# Covering a Strand Face on the ATP Synthase Epsilon Chain

What does a binder meet on this surface? It meets a sheet of strands with a greasy middle: the target's Val9, Val42, Leu44, Val68, Thr77 and Leu79. Around that middle sit acids (Asp7, Glu70, Asp81) and small polar residues such as Ser14 and Ser17. The target is the ATP synthase epsilon chain, part of the enzyme's central stalk.

Target sequence: MATMQCDVVSVKESIYSGQVTMLIAKGAGGELGILPGHAPLVTLLQPGPIRVQLENGTEEIVYVSGGVLEVQPHVVTVLADTAIRADNLDEAAILEARKNAEQLLANQKSDLDSAAALASLSEISGQLETIRKIKNRAL

The binder is a 76-residue minibinder. Its first and fourth helices lie on the sheet, and a loop just before helix 4 adds Asp52.

Starting binder sequence: SEREREARQIAILRRLMRIVKGLMRGDDEVARRVSEEELKEMLEEFEEVAKDPIQVRFARRLVERIIEMRRERRRR

Here is the predicted structure of the unmutated complex.
């Protein structure tokens, strides 16, 4: 089975590095699946899961806050401001953050405050989606 | 210091990402404001402070892609 190098890095550190058979990510125009040999591509990612499938049949899942996906035939790289392995996401904290962001949106009076709250809700939606992917992988 | 070096790494990568995102969204002001020389200087500074070869490779490719996108816009 063909493989490619996959690197998921944040602005602070590398989160994942290894050989993979497929990368699945949430692009601006919808879900993208990248296979070895894919033509060069640079695209933006929405907040959400990065799923990488390994040669042994297992899958690793990383949340990214959005970022840039760069594809070459034998290398795929994701750069994000924030990246967290899905197993390290705290669902209770995420639900609390959603409640706080929804309250801020309901109570604020400026377009700037609305934009910040909506950006937070977009990230929270991506984190919950990532948690659902981990749960759906279940034993 | 190690904290100062790390802060510069983060700042440079964030700026490069902001530039790429702006260009991909069609923001012509971003393309006009960032010169090829400024991009090369940012990459040189990043290469001096960065320790992670994966990040260095990514930064270099981002700069190359930004330059390509700027050149494509000028041809039109």
């Amino acid at each position: 089975m063909a493989t490619m190098q996959c690197d998921v890095v944040s602005v602070k550190e590398s989160i994942y590095s290894g050989q993979v058979t497929m990368l699945i990510a949430k692009g601006a125009g919808g879900e993208l699946g990248i296979l070895p040999g894919h033509a060069p591509l640079v695209t933006l990612l929405q907040p959400g899961p990065i799923r990488v499938q390994l040669e042994n049949g297992t899958e690793e899942i990383v949340y990214v806050s959005g970022g840039v996906l760069e594809v070459q035939p034998h290398v795929v790289t994701v750069l994000a401001d924030t990246a967290i392995r899905a197993d390290n996401l705290d669902e209770a904290a995420i639900l609390e953050a959603r409640k706080n962001a929804e309250q801020l949106l309901a109570n604020q009076k400026s377009d700037l405050d609305s934009a910040a709250a909506l950006a937070s809700l977009s990230e929270i939606s991506g984190q919950l989606e990532t948690i659902r992917k981990i749960k759906n992988r279940a034993l | 210091s190690e904290r100062e070096r790390e802060a510069r790494q983060i700042a440079i990568l964030r700026r490069l990402m902001r530039i790429v995102k702006g260009l991909m969204r069609g923001d012509d002001e971003v393309a006009r404001r960032v010169s090829e020389e400024e991009l090369k200087e940012m990459l040189e500074e990043f290469e001096e402070v960065a320790k992670d070869p994966i990040q260095v490779r990514f930064a270099r490719r981002l700069v190359e892609r930004i330059i390509e996108m700027r050149r494509e816009r000028r041809r039109r």

Every structure here is a model, and whether a substitution helps, hurts or changes nothing is a computed judgment, not a measurement. Each round is compared with the running best, which at first is the starting design.

## I10T and F58L

On helix 1, Ile10 packs against the target's Val11 and Lys12; on helix 4, Phe58 covers Thr77 and Leu79. What happens if they become threonine and leucine?

The pair is predicted to weaken binding, so the starting design stays the running best. The new side chains have no reliable modelled placement. One plausible cost is at position 10, where threonine brings a polar group to a greasy contact, but the two changes are not separated.

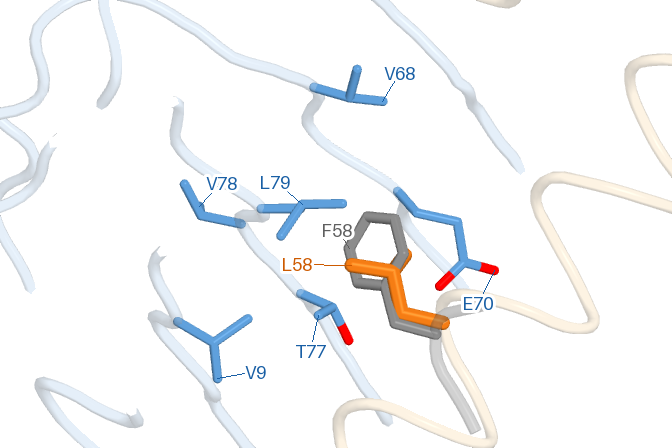
F58L, with the old side chain in gray, the new one in orange and target residues, including Thr77 and Leu79, in blue. Here and below, any dashes link polar atoms that lie close in one sampled model; the description keeps to bonds found in a majority of the models.

## D52E and L62I

Asp52 hydrogen-bonds to the target's Ser14, while Leu62 on helix 4 only grazes Leu79. Does it matter if each changes to a close relative?

It matters a great deal: the calculation strongly disfavors the pair, and neither substitution is kept. The model cannot place the new contacts with confidence. Glutamate keeps the charge but is longer, which may spoil a fit suited to aspartate. L62I could also contribute.

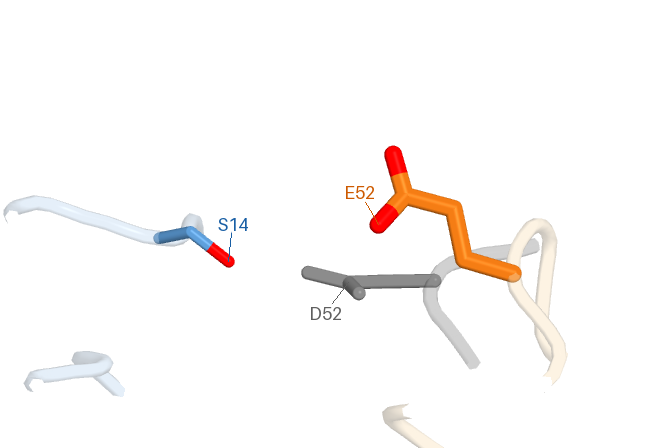
D52E laid onto the earlier design's pose, with the target's Ser14.

## M24V and Q55M

Met24, on helix 1, packs on the target's Val42, Thr43 and Leu44. Gln55, on helix 4, hydrogen-bonds to the backbone of Ser10 and Val11. Can a smaller side chain at one site and a greasier one at the other do better?

The modelled interaction gets stronger, and this pair becomes the running best. Val24 keeps Val42 and Leu44 but gives up Thr43. Met55 trades its hydrogen bonds for packing on Val9 and Glu13, a swap that probably suits the greasy strand. Elsewhere, binder Gln9 now hydrogen-bonds to the backbone of Val11 and Lys12, and Met69 reaches Val42. The gain belongs to the pair.

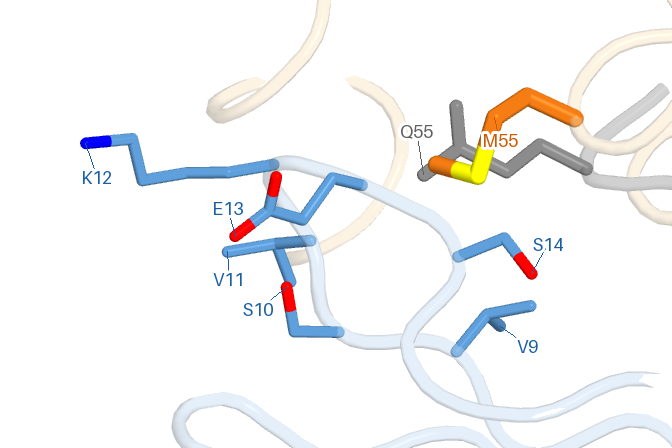
Q55M, with the target's Val9, Ser10, Val11, Lys12, Glu13 and Ser14.

## K21V and R25F

Lys21 lies along the target's Leu44 and Gly67, and Arg25 also packs on Leu44. If the neighborhood is greasy, why not make both residues greasy?

The pair is predicted to be very harmful, and the running best is unchanged. No trustworthy contacts replace the old ones. Valine is much shorter than lysine and may not cover the same ground, though R25F could be at fault too.

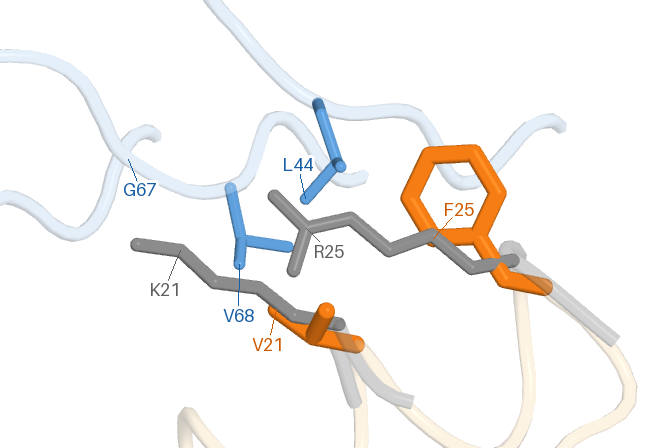
K21V and R25F, with the target's Leu44, Gly67 and Val68.

## M17L and R57E

Met17 sits mid-helix 1 against the target's Leu79, Ala80 and Asp81. Arg57, on helix 4, has no steady contact in the running best, though it bridged Asp7 in the starting design. What do leucine and a reversed charge do?

Together they are predicted to weaken binding badly, and they are dropped. The resulting pose is too uncertain to read contacts from. A glutamate near Asp7 would set like charges close together, a possible reason, but M17L shares the blame.

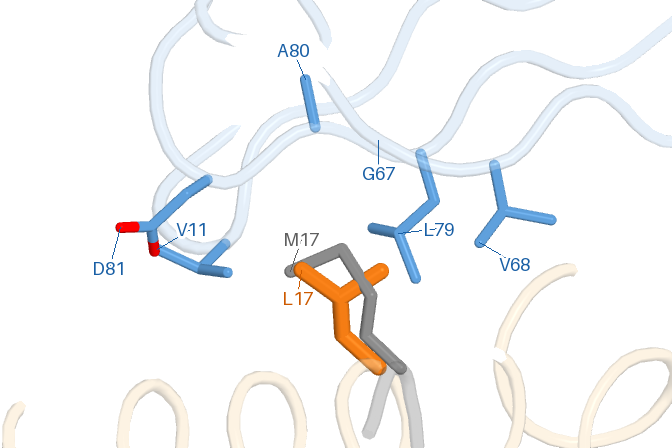
M17L, with target residues including Leu79, Ala80 and Asp81.

## R14Y, K21V and R65W

Arg14 packs on the target's Val11 and bridges Asp81, Lys21 packs on Leu44 and Gly67, and Arg65 packs on Val42. Can three basic residues give way to two aromatics and a valine?

The calculation disfavors this heavily, and the running best stands. None of the three new side chains settles into a dependable contact. Three positive charges vanish near the acids Asp81 and Glu70, which may be part of the cost.

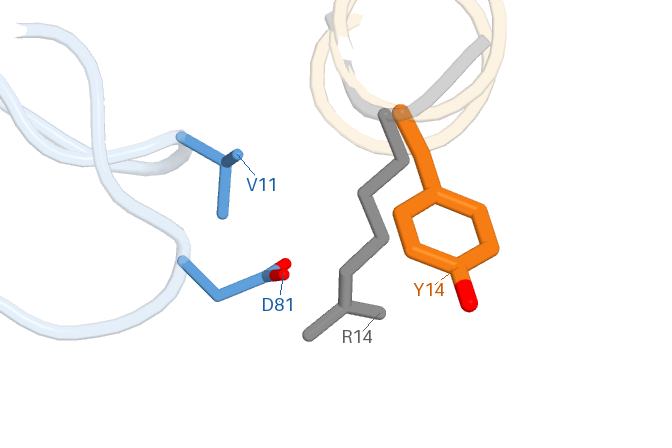
R14Y laid onto the earlier design's pose, with the target's Val11 and Asp81.

## M17L and V20L

Here M17L returns, now beside V20L, whose valine packs on the target's Val68. Does a pair of leucines serve this stretch of helix 1?

The modelled interaction gets weaker, and neither leucine is carried forward. Leu17 still touches Leu79 and Asp81 but loses Ala80, perhaps because it is shorter than methionine. Leu20 keeps Val68. Gln9 loses its bond to Val11's backbone, and Met69 leaves Val42.

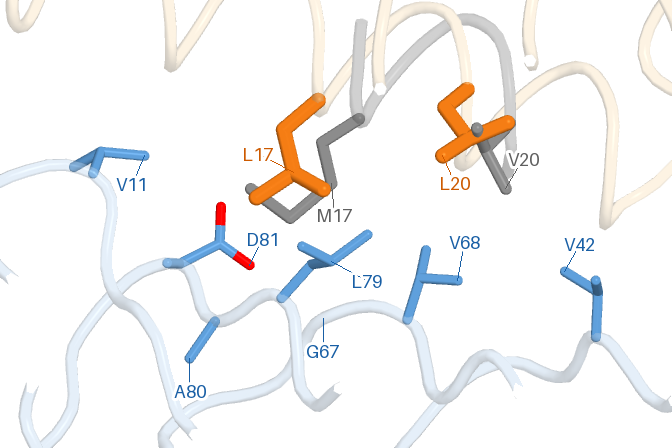
M17L and V20L, with target residues including Val68, Leu79, Ala80 and Asp81.

## L13I and R25M

Leu13 packs on the target's Val11, and Arg25 on Leu44. Would a branched isoleucine and an uncharged methionine hold the same ground?

They hold it, yet the pair is predicted to be harmful and the running best remains. Ile13 even adds Leu79, Met25 keeps Leu44, and binder Glu6 gains a salt bridge with Lys12. Against that, Gln9 loses its bond to Val11 and Met69 its packing on Val42. The contacts alone do not settle why the balance is negative.

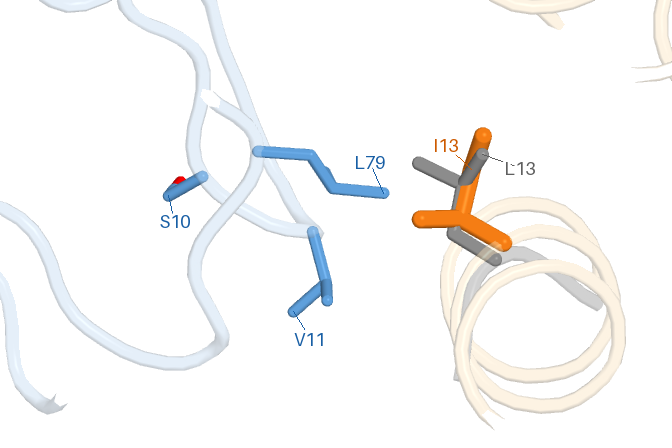
L13I, with the target's Ser10, Val11 and Leu79.

## L13V, M55Y and R65I

What if position 13 shrinks to valine, Met55 becomes tyrosine, and Arg65, which packs on the target's Val42, becomes isoleucine?

Binding is predicted to weaken greatly, so all three are set aside. Yet Tyr55 looks busy: it keeps Val9 and Glu13, adds Lys12, and hydrogen-bonds to the backbone of Lys12 and Glu13. Ile65 adds Glu70. Val13, however, hardly meets Val11, plausibly because it is too small, and Gln9 loses both of its backbone bonds. More contacts at one position do not guarantee a better prediction.

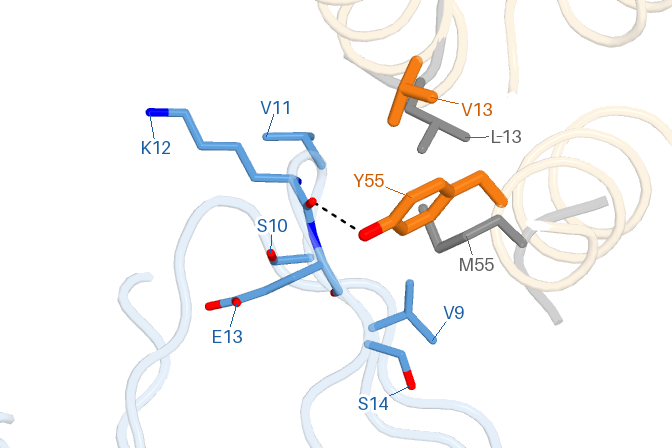
M55Y and L13V, with target residues including Val9, Val11, Lys12 and Glu13.

## I10T and D52Q

I10T comes back, this time with D52Q, which removes the loop's negative charge. In the running best, Asp52 makes only slight contact with Ser14. Is the pair tolerable?

No: it is strongly disfavored by the calculation, and the running best keeps Ile10 and Asp52. Thr10 holds Val11 but loses Lys12, as expected of a smaller, more polar side chain. Gln52 touches Ser14 as lightly as Asp52 did, so the contacts say little about its share.

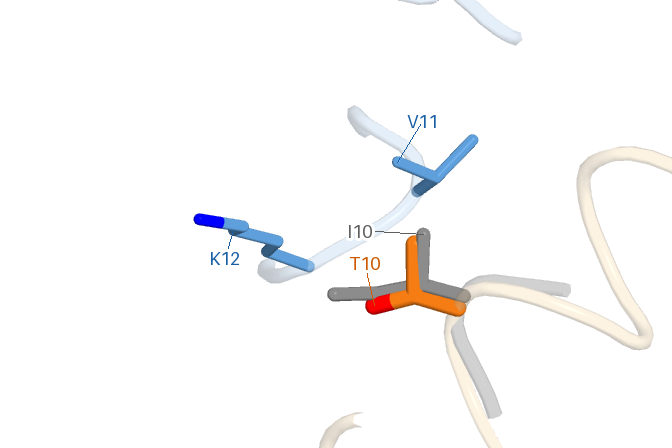
I10T, with the target's Val11 and Lys12.

## R65K and M69W

Arg65 and Met69, both on helix 4, pack on the target's Val42. Can lysine and a large tryptophan take over?

The pair is predicted to weaken binding, and it is not adopted. Lys65 still packs on Val42, but Trp69 scarcely reaches it. The bulky ring may simply fit poorly there, though the loss of arginine is not ruled out.

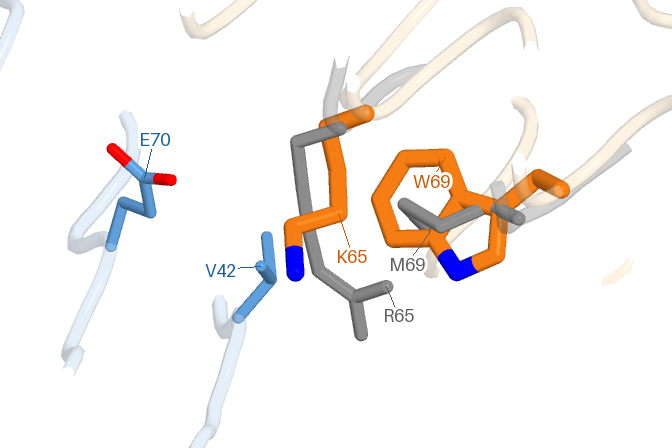
R65K and M69W, with the target's Val42 and Glu70.

## Q9A and K21R

Gln9 hydrogen-bonds to the backbone of the target's Val11 and Lys12. What if it is cut back to alanine while Lys21 becomes arginine, keeping its charge?

The modelled interaction gets much weaker, and the running best holds. Ala9 has no steady contact, since its methyl group cannot form those hydrogen bonds. Arg21 gains a salt bridge with Asp81 and keeps Leu44, but loses Gly67. Which change costs more is unresolved.

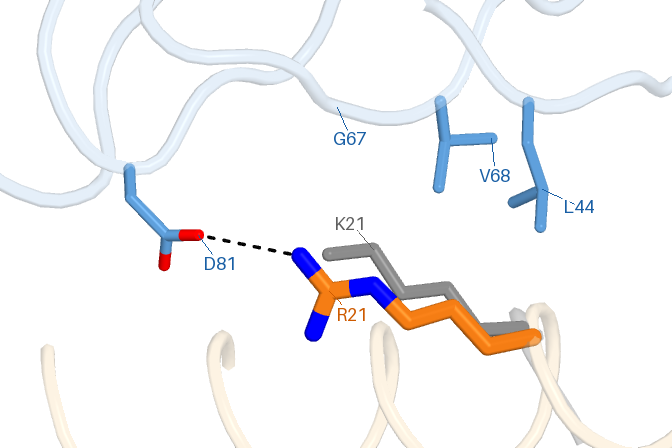
K21R, with the target's Leu44, Gly67, Val68 and Asp81.

## L13F, I54K and F58V

Now bulk moves from helix 4 to helix 1: Leu13 becomes phenylalanine and Phe58 becomes valine. Beside them, Ile54, which just brushes the target's Ser14, becomes lysine. Does the exchange pay?

The trio is predicted to strengthen binding, and it becomes the running best. Phe13 covers Val9, Val11 and Leu79. Val58 gives up Leu79 but keeps Val9 and Thr77 and meets Asp7. The larger ring at 13 may make up for the smaller side chain at 58. Lys54 packs on Ser14 and Ser17, Arg57 hydrogen-bonds to Ser17, and Lys21 bridges Asp81 as Arg14 lets it go. No single substitution can claim the gain.

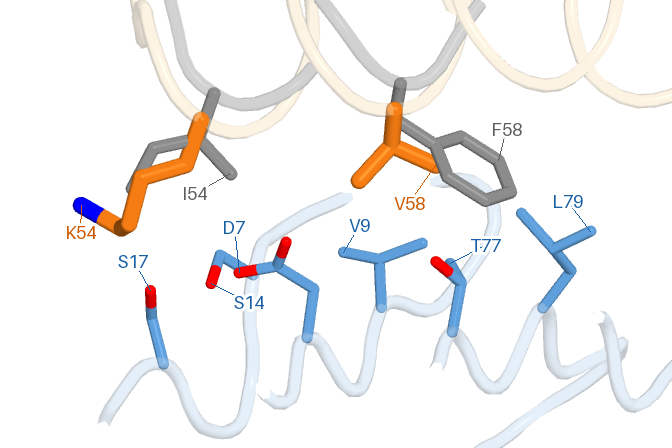
F58V and I54K, with the target's Asp7, Val9, Ser14, Ser17, Thr77 and Leu79.

## A11E, D28R and R57E

Ala11 and Asp28 have no steady target contact, but Arg57 now bridges the target's Asp7 and bonds to Ser17. Is reversing its charge ruinous here?

The set is predicted to be harmless: binding stays about level, and the running best is retained. Glu57 loses both contacts, but Lys54 swings its attention from Ser17 to Asp7 and forms a salt bridge there. That replacement positive charge may offset the loss. Glu11 and Arg28 still touch nothing steadily.

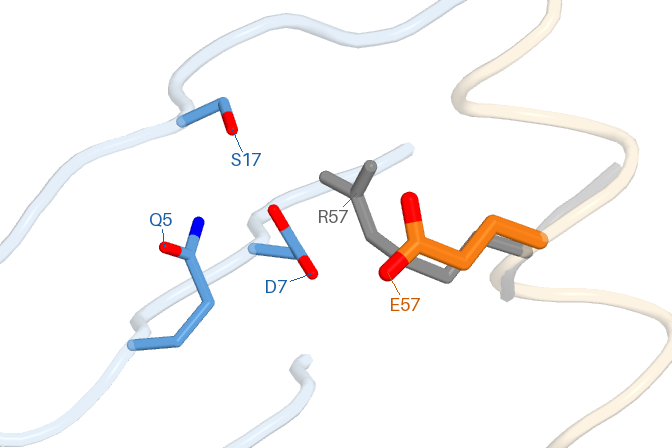
R57E, with the target's Gln5, Asp7 and Ser17.

## V20S, K21A and K54Y

Val20 packs on the target's Val68; Lys21 packs on Leu44, Gly67 and Val68 and bridges Asp81; Lys54 packs on Ser14 and Ser17. What remains after serine, alanine and tyrosine replace them?

Too little remains, it seems: the calculation disfavors the trio by a wide margin, and it goes no further. Ser20 and Ala21 make only faint contact, probably because both side chains are smaller. Tyr54 keeps Ser17 but loses Ser14. Arg14 recovers the bridge to Asp81, which is not enough to rescue the prediction.

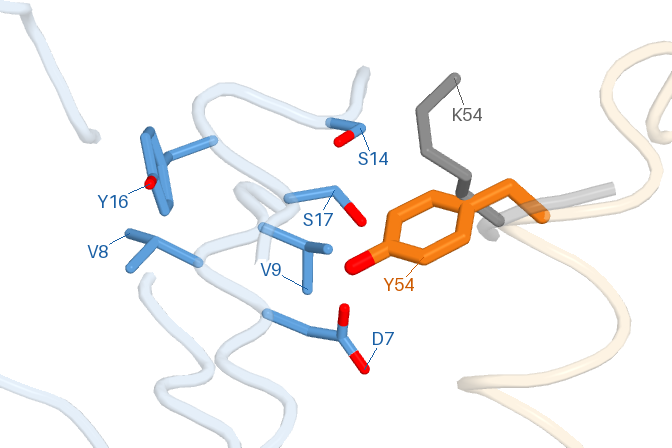
K54Y, with target residues including Asp7, Ser14 and Ser17.

## M55G and V58I

Met55 packs on the target's Val9, Glu13 and Ser14; Val58 on Asp7, Val9 and Thr77. Can position 55 do without a side chain if position 58 grows slightly?

The pair is predicted to be harmful, and the running best survives. Gly55 has almost nothing to offer Val9, as expected without a side chain. Ile58 repeats valine's contacts, so it shows no visible compensation. Lys54 gains a bridge to Asp7, but Phe13 loses Val9.

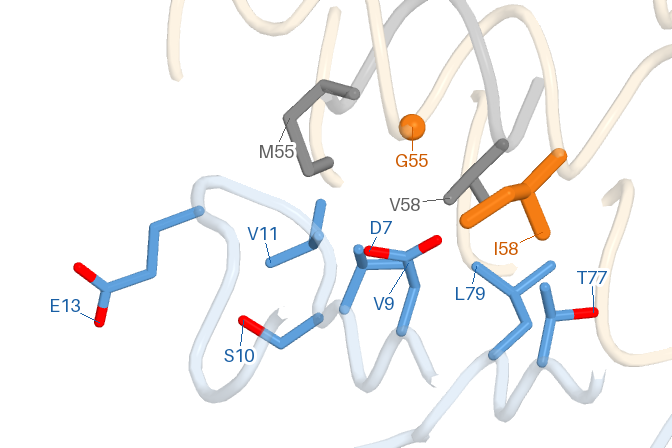
V58I and M55G, with target residues including Asp7, Val9, Glu13, Thr77 and Leu79.

## The design that stands at the end

Which design is the overall best? It is the one carrying M24V, Q55M, L13F, I54K and F58V, and its predicted binding is far stronger than the starting design's.

Final binder sequence: SEREREARQIAIFRRLMRIVKGLVRGDDEVARRVSEEELKEMLEEFEEVAKDPKMVRVARRLVERIIEMRRERRRR

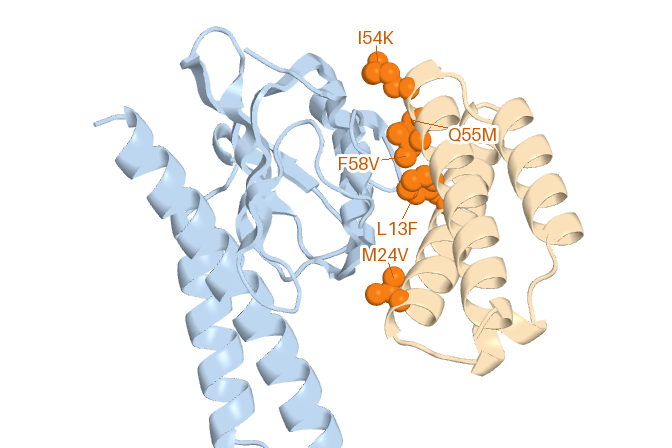
The whole final complex, with the target in pale blue, the binder in pale orange and the side chains that differ from the start as orange spheres.

## What this target wants from a binder

What do the predictions favor? Along helix 1, they favor greasy side chains that fill the sheet's middle: Ile10, Phe13, Met17, Val20 and Val24. At 13, phenylalanine appears in a winning set, while isoleucine and valine appear in losing ones. Threonine at 10 and leucine at 17 each lose twice, always in company.

Lys21 deserves particular care. Valine, alanine and arginine all sit in strongly disfavored sets, so a long lysine that packs on Leu44 and Gly67 and can reach Asp81 looks best. Gln9 is worth keeping for its backbone hydrogen bonds.

On helix 4, Met55 suits the patch by Val9 and Glu13 better than the sets with tyrosine or glycine. Valine at 58 works alongside Phe13. Lys54 and Arg57 face Asp7 and the serines, where positive charge makes sense, although R57E is tolerated once Lys54 is present. Arg65, which packs on Val42 and bridges Glu70, is best left alone, as is Asp52 in the loop.

What should be avoided? Trimming the side chains that cover the greasy middle, and stripping positive charge from the acidic rim. Most of these lessons come from substitutions made together, so they are leads to test one at a time.